Designing a minibinder against a Bacteroidota lipocalin-like protein

The site on this lipocalin-like protein from Bacteroidota poses a mixed chemical problem. An exposed strand edge needs backbone hydrogen-bond partners and its nonpolar side chains need cover, while the surrounding loops are largely polar and often acidic. All structures and binding effects here come from computer modelling, and none is measured.

Target sequence: MQNLNGTWMMIKTGIDNSPPEFIEFNDDQIIHFELELKSGTELSKVRTEWSEKLFESKYEFVNDNRIRIFRMGNTLKIFSEEESISEETEFATDYERIEPTKTNLTNIEIQKLEFKADWNGEIIPIVFNTDLDSPFIQKINKKLKIEGQKLLLENLQGTYFASIYNQGERRTLIGIKEIDKEKAVLFGFPKEPFRVIANSIDIH

Starting binder, 73 residues: MKIKIKKYFGYLVLEFSGKLPIEEVIEEVKEIAKEALKEFLKENGLKNNYFIEVYIVKRGDKWYVVLKLKKRD

Predicted starting complex, target first:
């Protein structure tokens, strides 16, 4: 069902190197939020000072839970003091609607699980709470062109996220759409399919 | 007037008031990019085989700007 209700997470791309953010729609307004740690691993939304009207941008539904917002801007190339090029550019930013993670597991139970995923022919382990660089973080870094070094399992109002940090800063969020002892369905990736499904074979 | 300057591992991120005309933002960003390029080349003993690519997009009442270092081909 195509509608603008709910909270939408920015899908990070190689050109959007800002901290993760969320938006909501209220009439013709786009309300922007950033995340703060409320307590433990619980996050809260904090409305930013941004003011944006939807009619100043165009958008389309990629599917019922993903929108693409188009905004005009410029691309510059600076070669030297004397040589530069500027051209008008249309930028697209995708946002994916978040929903409470479909799970019977608690945060602690999820942190104890290990999944195996087929990532382009390579089987890698995936865990959802690590203070160390891991094969999963390496694959995320390559796919999203970021420099994450740490993964923490955090939540926002019932939605679990694998939060990727570098030097104390949250670089991106990989959302968990559903998870049980046998599988995890992830979202937050820029290209179609917009999810990586971690197909866990074993819980040991 | 600039709002914020943030650095993120090989990228430079700038935010400007959306009330500024794009031409003013472009001129300020060009100066910042020229200095950043000069500094990078100096620190690494490099010649002019790099450039700064900049993306400027208006999101609401802010100009969002990302600067990336690129190798010339």
């Amino acid at each position: 069902m195509q509608n603008l209700n709910g909270t939408w997470m920015m899908i990070k791309t190689g050109i959007d190197n800002s901290p993760p953010e969320f938006i909501e729609f209220n009439d013709d307004q786009i309300i922007h939020f950033e995340l703060e740690l409320k307590s433990g691993t619980e996050l809260s939304k904090v409305r930013t000072e941004w003011s944006e009207k939807l009619f100043e941008s165009k958008y389309e539904f990629v599917n019922d839970n993903r929108i693409r917002i188009f905004r005009m801007g410029n691309t510059l190339k600076i070669f030297s003091e004397e040589e530069s090029i500027s051209e008008e550019t249309e930028f697209a930013t995708d946002y994916e609607r978040i929903e409470p993670t479909k799970t019977n597991l608690t945060n602690i139970e999820i942190q104890k699980l290990e999944f195996k995923a087929d990532w382009n022919g390579e089987i890698i382990p995936i865990v959802f709470n690590t203070d160390l660089d891991s094969p999963f973080i390496q694959k995320i870094n390559k796919k999203l062109k970021i420099e994450g070094q740490k993964l923490l399992l955090e939540n926002l109002q019932g939605t679990y996220f694998a939060s990727i940090y570098n030097q104390g800063e949250r670089r991106t969020l990989i959302g968990i759409k559903e998870i049980d002892k046998e599988k995890a369905v992830l979202f937050g990736f820029p290209k179609e399919p917009f999810r990586v499904i971690a197909n866990s074979i074993d819980i040991h | 007037m600039k709002i914020k300057i943030k650095k993120y591992f090989g990228y430079l991120v700038l935010e400007f008031s959306g009330k500024l005309p794009i031409e003013e933002v472009i001129e300020e960003v060009k100066e910042i990019a020229k200095e950043a390029l000069k500094e990078f080349l100096k620190e690494n003993g490099l010649k002019n085989n790099y450039f700064i690519e900049v993306y400027i997009v208006k999101r609401g009442d802010k100009w969002y700007v990302v600067l990336k270092l690129k190798k010339r081909d």

Residues belong to the binder unless assigned to the target. The starting design is the first lead. Its third strand pairs with the target's edge, with I52, V54 and I56 making backbone hydrogen bonds to target I78, L76 and N74. Its helix lies over the same stretch.

Trial 1 makes K34N, I52L and V54Y, and predicted binding falls sharply. Helix residue 34 still hydrogen-bonds to the backbone of target E81, and the strand pairing holds. Y54 reaches beyond target L76 to I78, while R59 loses its salt bridge to target D16. The bulky ring may shift how the binder sits.

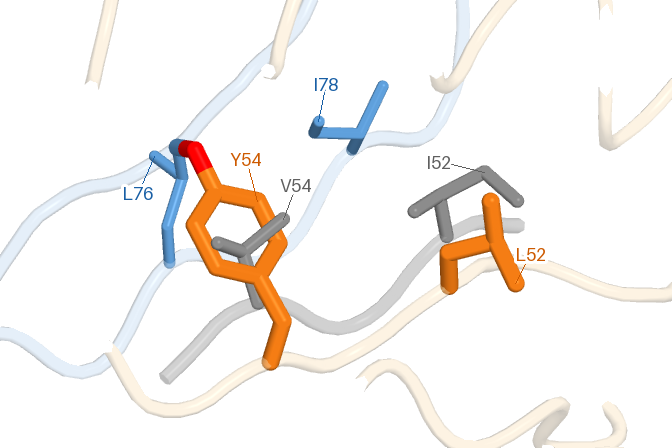
V54Y and I52L beside target L76 and I78, with old side chains gray, new ones orange and target residues blue. In every panel, a dashed line is a polar contact in that particular model; the description keeps to bonds found in a majority of the models.

In trial 2, the modelled effect of Y8P, F51K, E53D and R72N is detrimental. F51, on the pairing strand, lay against target K77 and F79. Lysine keeps the F79 contact but brings a positive charge close to K77, a plausible cost. Loop residue 72 also loses most of its contact with target F79.

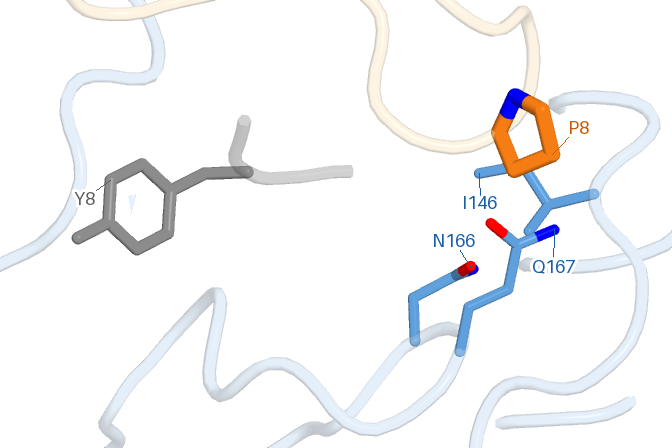
Y8P near target I146, N166 and Q167, with the old binder laid onto the new pose.

Trial 3 combines Y11T, V54Q and Y64N, with a harmful effect on predicted affinity. Y64, on the fourth strand, hydrogen-bonded to the backbone of target N17 and S18, whereas the shorter asparagine finds no stable partner. Residue 11 loosens from target N17. Q54 keeps the pairing but sets a polar amide against the target's nonpolar L76.

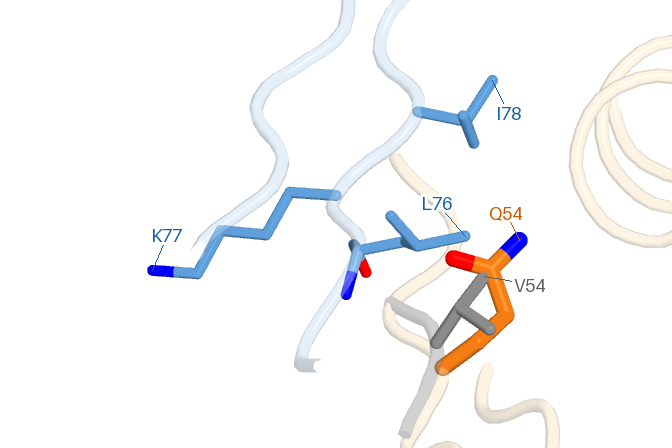
V54Q beside target L76, K77 and I78.

Trial 4's variant, with I52V, V54W and Y55W, is predicted to be strongly affinity-lowering. The complex cannot be modelled with confidence, so there are no new contacts to read. Two adjacent tryptophans may be too bulky for the pairing strand.

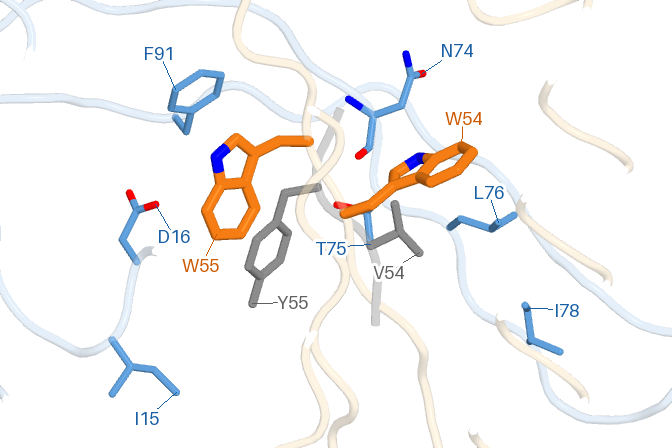
V54W and Y55W with target I15, N74, T75, L76, I78 and F91.

After F9Y, F51L and G60L in trial 5, predicted binding is about the same. The two loop edits add contacts, Y9 with target K145 and I146, and L60 with target E21, H32, E34 and T48. L51 keeps target F79 but lets go of K77. The gains and the loss may cancel, or each may matter little.

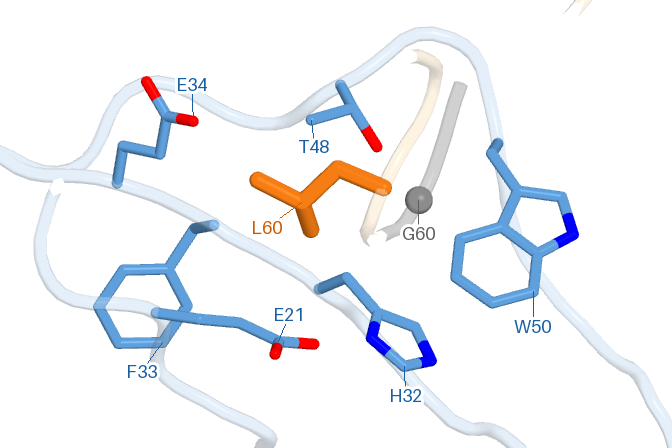
G60L among target E21, H32, E34 and T48, with the old binder laid onto the new pose.

The computed effect of F9I, D61R and Y64H in trial 6 is roughly neutral. Loop residue 61, which only grazed target E49, now rests against it and makes a backbone hydrogen bond. H64 gives up the tyrosine's bonds to target N17 and S18, which suggests that those bonds can be spared.

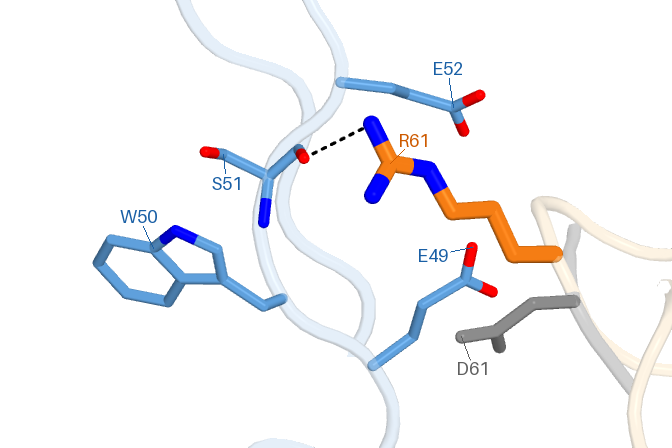
D61R beside target E49, W50, S51 and E52.

Trial 7 introduces Y8I, Y55F and R59Q, and the expected effect on affinity is unfavorable. R59, on the third strand, lay on target M10 and paired with D16, whereas the neutral, shorter glutamine makes only glancing contacts. F55 keeps target T75 and F91 but loses I15, outweighing, perhaps, I8's closer contact with target N17.

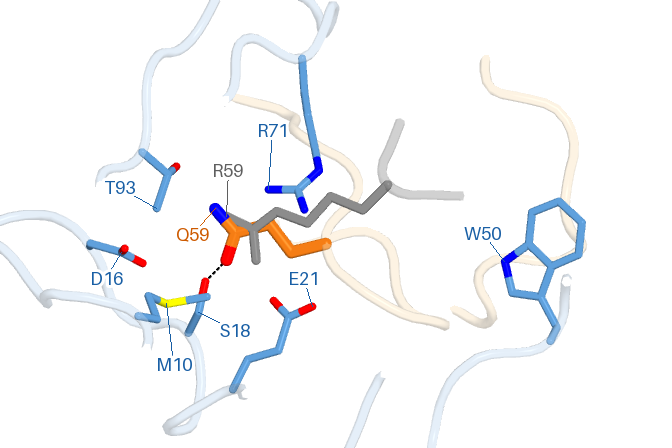
R59Q among target M10, D16, S18, E21 and R71.

In trial 8, the F9L, F51S and R59Q variant is modelled as a much weaker binder. Q59 trades the arginine's contacts for a hydrogen bond to target S18. S51 still meets target F79, but offers little nonpolar surface and loses K77. Shrinking side chains at both ends of the pairing strand may compound the cost.

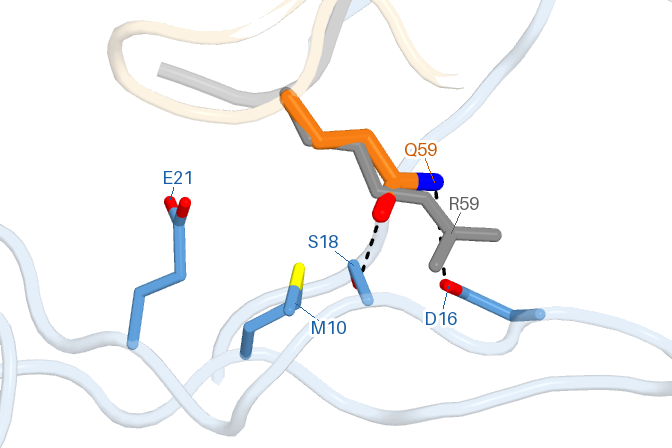
R59Q near target M10, D16, S18 and E21, with the old binder laid onto the new pose.

Predicted binding after F9M, G60S, K62T and Y64F in trial 9 is essentially unchanged. Three previously unengaged positions find partners: M9 meets target R171, S60 target E52, and T62 target W50. Without a hydroxyl, F64 loses the hydrogen bonds to the target loop, and R59 swaps its salt bridge from target D16 to E21.

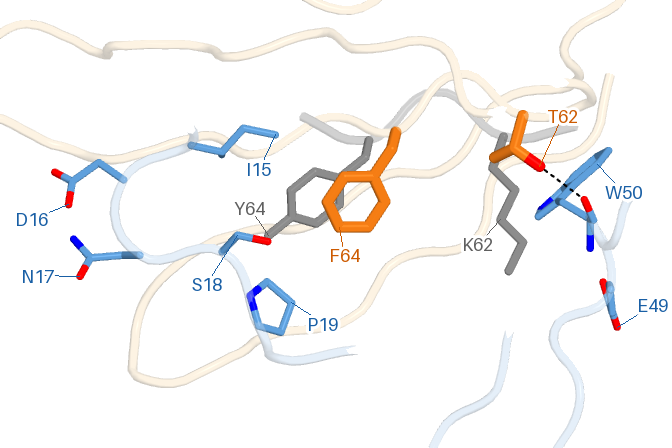
Y64F and K62T near target N17, S18, P19, E49 and W50.

In trial 10, the predicted effect of K6F, Y11E, V57Q and K58R is favorable, and all four are carried into the current lead. On the third strand, V57 lay against target R71 and F91. Glutamine keeps F91, adds target I15 and hydrogen-bonds to target T13, which suits a partly polar patch. R58 now lies on target W50, as arginines often do on aromatic rings. R59 leaves target D16 for E21 and the P19 backbone. F6 and E11 make little contact, so the strand edits are the likelier cause, though neither is tested alone.

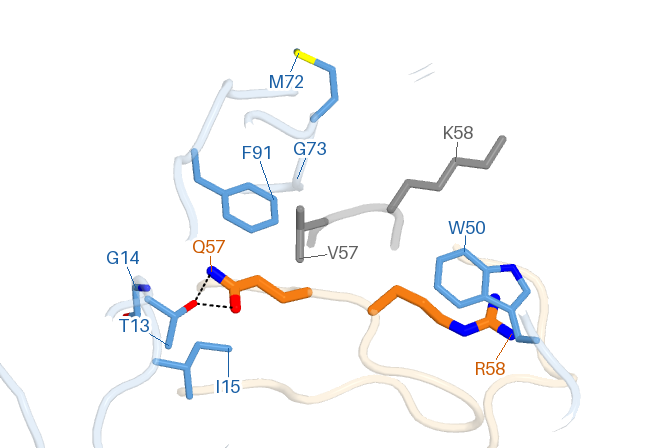
V57Q and K58R with target T13, I15, W50 and F91.

Trial 11 makes K38H, R58V and Y64F, and the effect on computed affinity is detrimental. F64 contacts target S18 and P19 as the tyrosine did, and residue 38 had little contact to lose. The short V58 hardly reaches target W50, and its neighbors Q57 and R59 lose target F91 and E21, making R58V the likeliest cause.

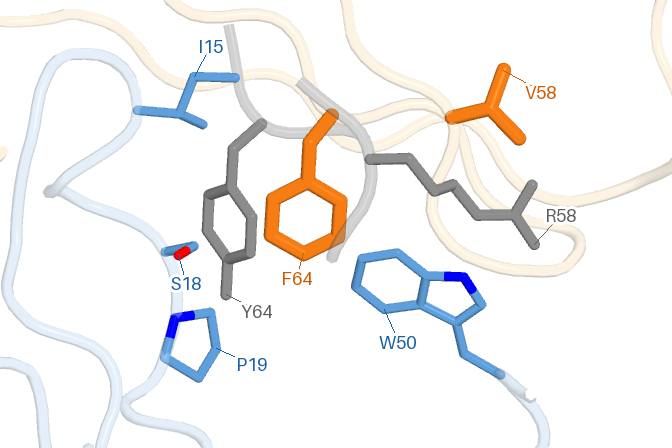
Y64F and R58V near target I15, S18, P19 and W50.

Trial 12's variant, carrying E11Q, K34S, F51M and R58L, is predicted to lower affinity. M51 preserves the contacts with target K77 and F79, but S34 loses the hydrogen bond to target E81. L58 leaves target W50, and D61 loses its bonds to the backbone of target E49 and W50. Nonpolar bulk at 58 does not seem to replace arginine.

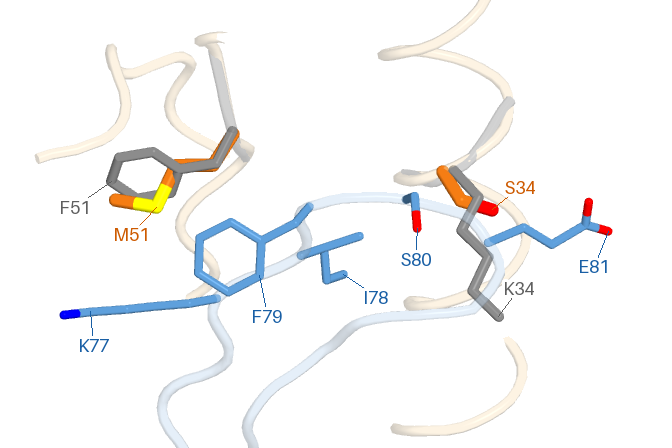
F51M and K34S beside target K77, F79 and E81.

With F9P, F51Y and V66S in trial 13, predicted binding improves, and all three join the current lead. Y51 keeps an aromatic ring against target K77 and F79, and S66 still touches target I15. P9 has no lasting contact. Elsewhere, K19 and K62 form salt bridges with target E49 and E34. These may contribute, but contacts at the edited positions do not explain the gain.

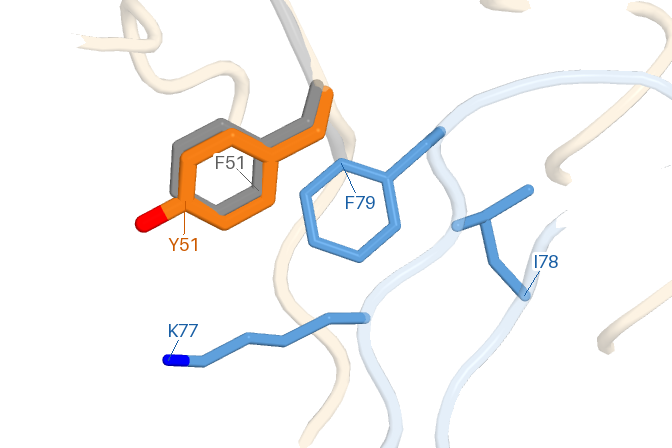
F51Y against target K77, I78 and F79.

The modelled effect of V29M, A33H, L37A and R58Q in trial 14 is unfavorable. On the helix, M29 and H33 both contact target I78, but trimming L37 to alanine removes its contact with target F79. Q58 only brushes target W50, and D61 again loses its bond to target E49. New first-strand contacts with target N166 and Q167 apparently do not compensate.

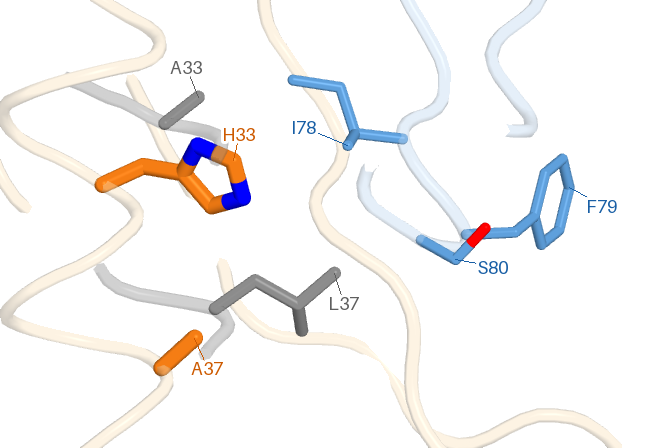
L37A and A33H beside target I78, F79 and S80.

Trial 15 makes Y8K, Y51H and Q57G, with a large cost in predicted affinity. On the first strand, Y8 touched target N17 and hydrogen-bonded to R171, whereas lysine bonds only to N17. H51 loses target K77. G57 gives up target T13, I15 and F91, and glycine may also loosen the strand, which would fit R58 coming off target W50.

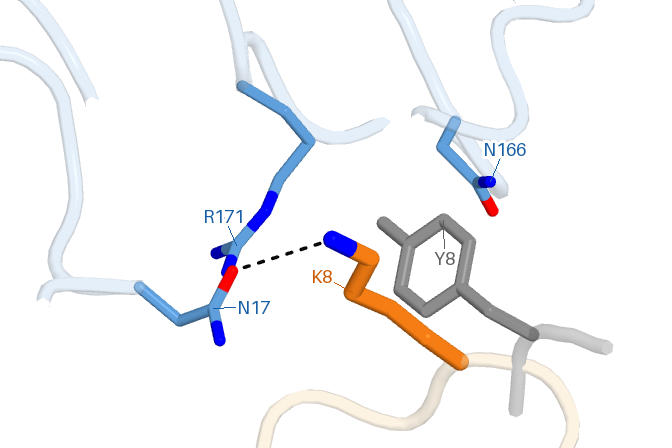
Y8K near target N17, N166 and R171.

In trial 16, the K7F, E11H, V54F and G60N variant is predicted to be strongly affinity-lowering. N60 gains hydrogen bonds to target E34 and T48, but H11 loses the glutamate's bond to target N17. F54 keeps the backbone pairing while its side chain moves from target L76 to I78. L37 and R58 lose target F79 and W50, so a large ring at 54 may again be displacing the binder.

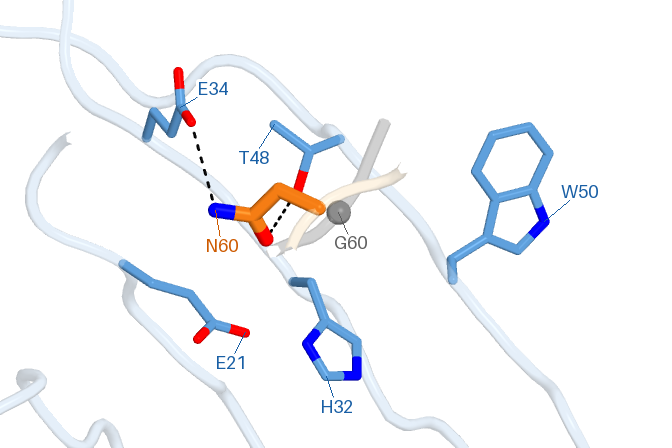
G60N among target E21, H32, E34, T48 and W50.

The best design overall comes from trial 13 and carries K6F, F9P, Y11E, F51Y, V57Q, K58R and V66S. Its interface is modelled with confidence, and its predicted binding is far better than the starting design's.

Final binder: MKIKIFKYPGELVLEFSGKLPIEEVIEEVKEIAKEALKEFLKENGLKNNYYIEVYIQRRGDKWYVSLKLKKRD

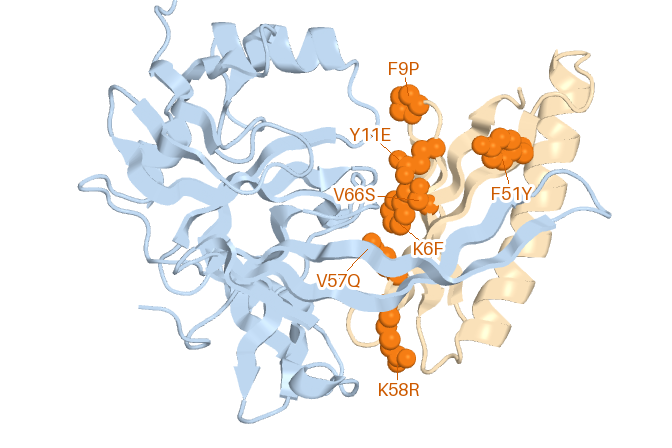
The final complex, with the target pale blue, the binder pale orange and side chains that differ from the start as orange spheres.

The predictions favor a binder that pairs with the target's strand edge through I52, V54 and I56, while I26, A33 and L37 on the helix cover target L76, I78 and F79. They favor a small, nonpolar valine at 54 and tyrosine or phenylalanine at 51, against target K77 and F79, although leucine is tolerated there in one combination. Further along the strand they favor long polar side chains: glutamine at 57 for target T13, I15 and F91, arginine at 58 for target W50, and arginine at 59 for target M10, E21 and the nearby loop. Positions 9, 60 and 64 appear more permissive, and extra contacts there do not reliably help.

Because edits always come in groups, each preference is an inference. The predictions argue against enlarging residue 54, especially to an aromatic ring, against lysine, serine or histidine at 51, against glycine at 57, and against replacing either arginine at 58 or 59 with a shorter, neutral side chain.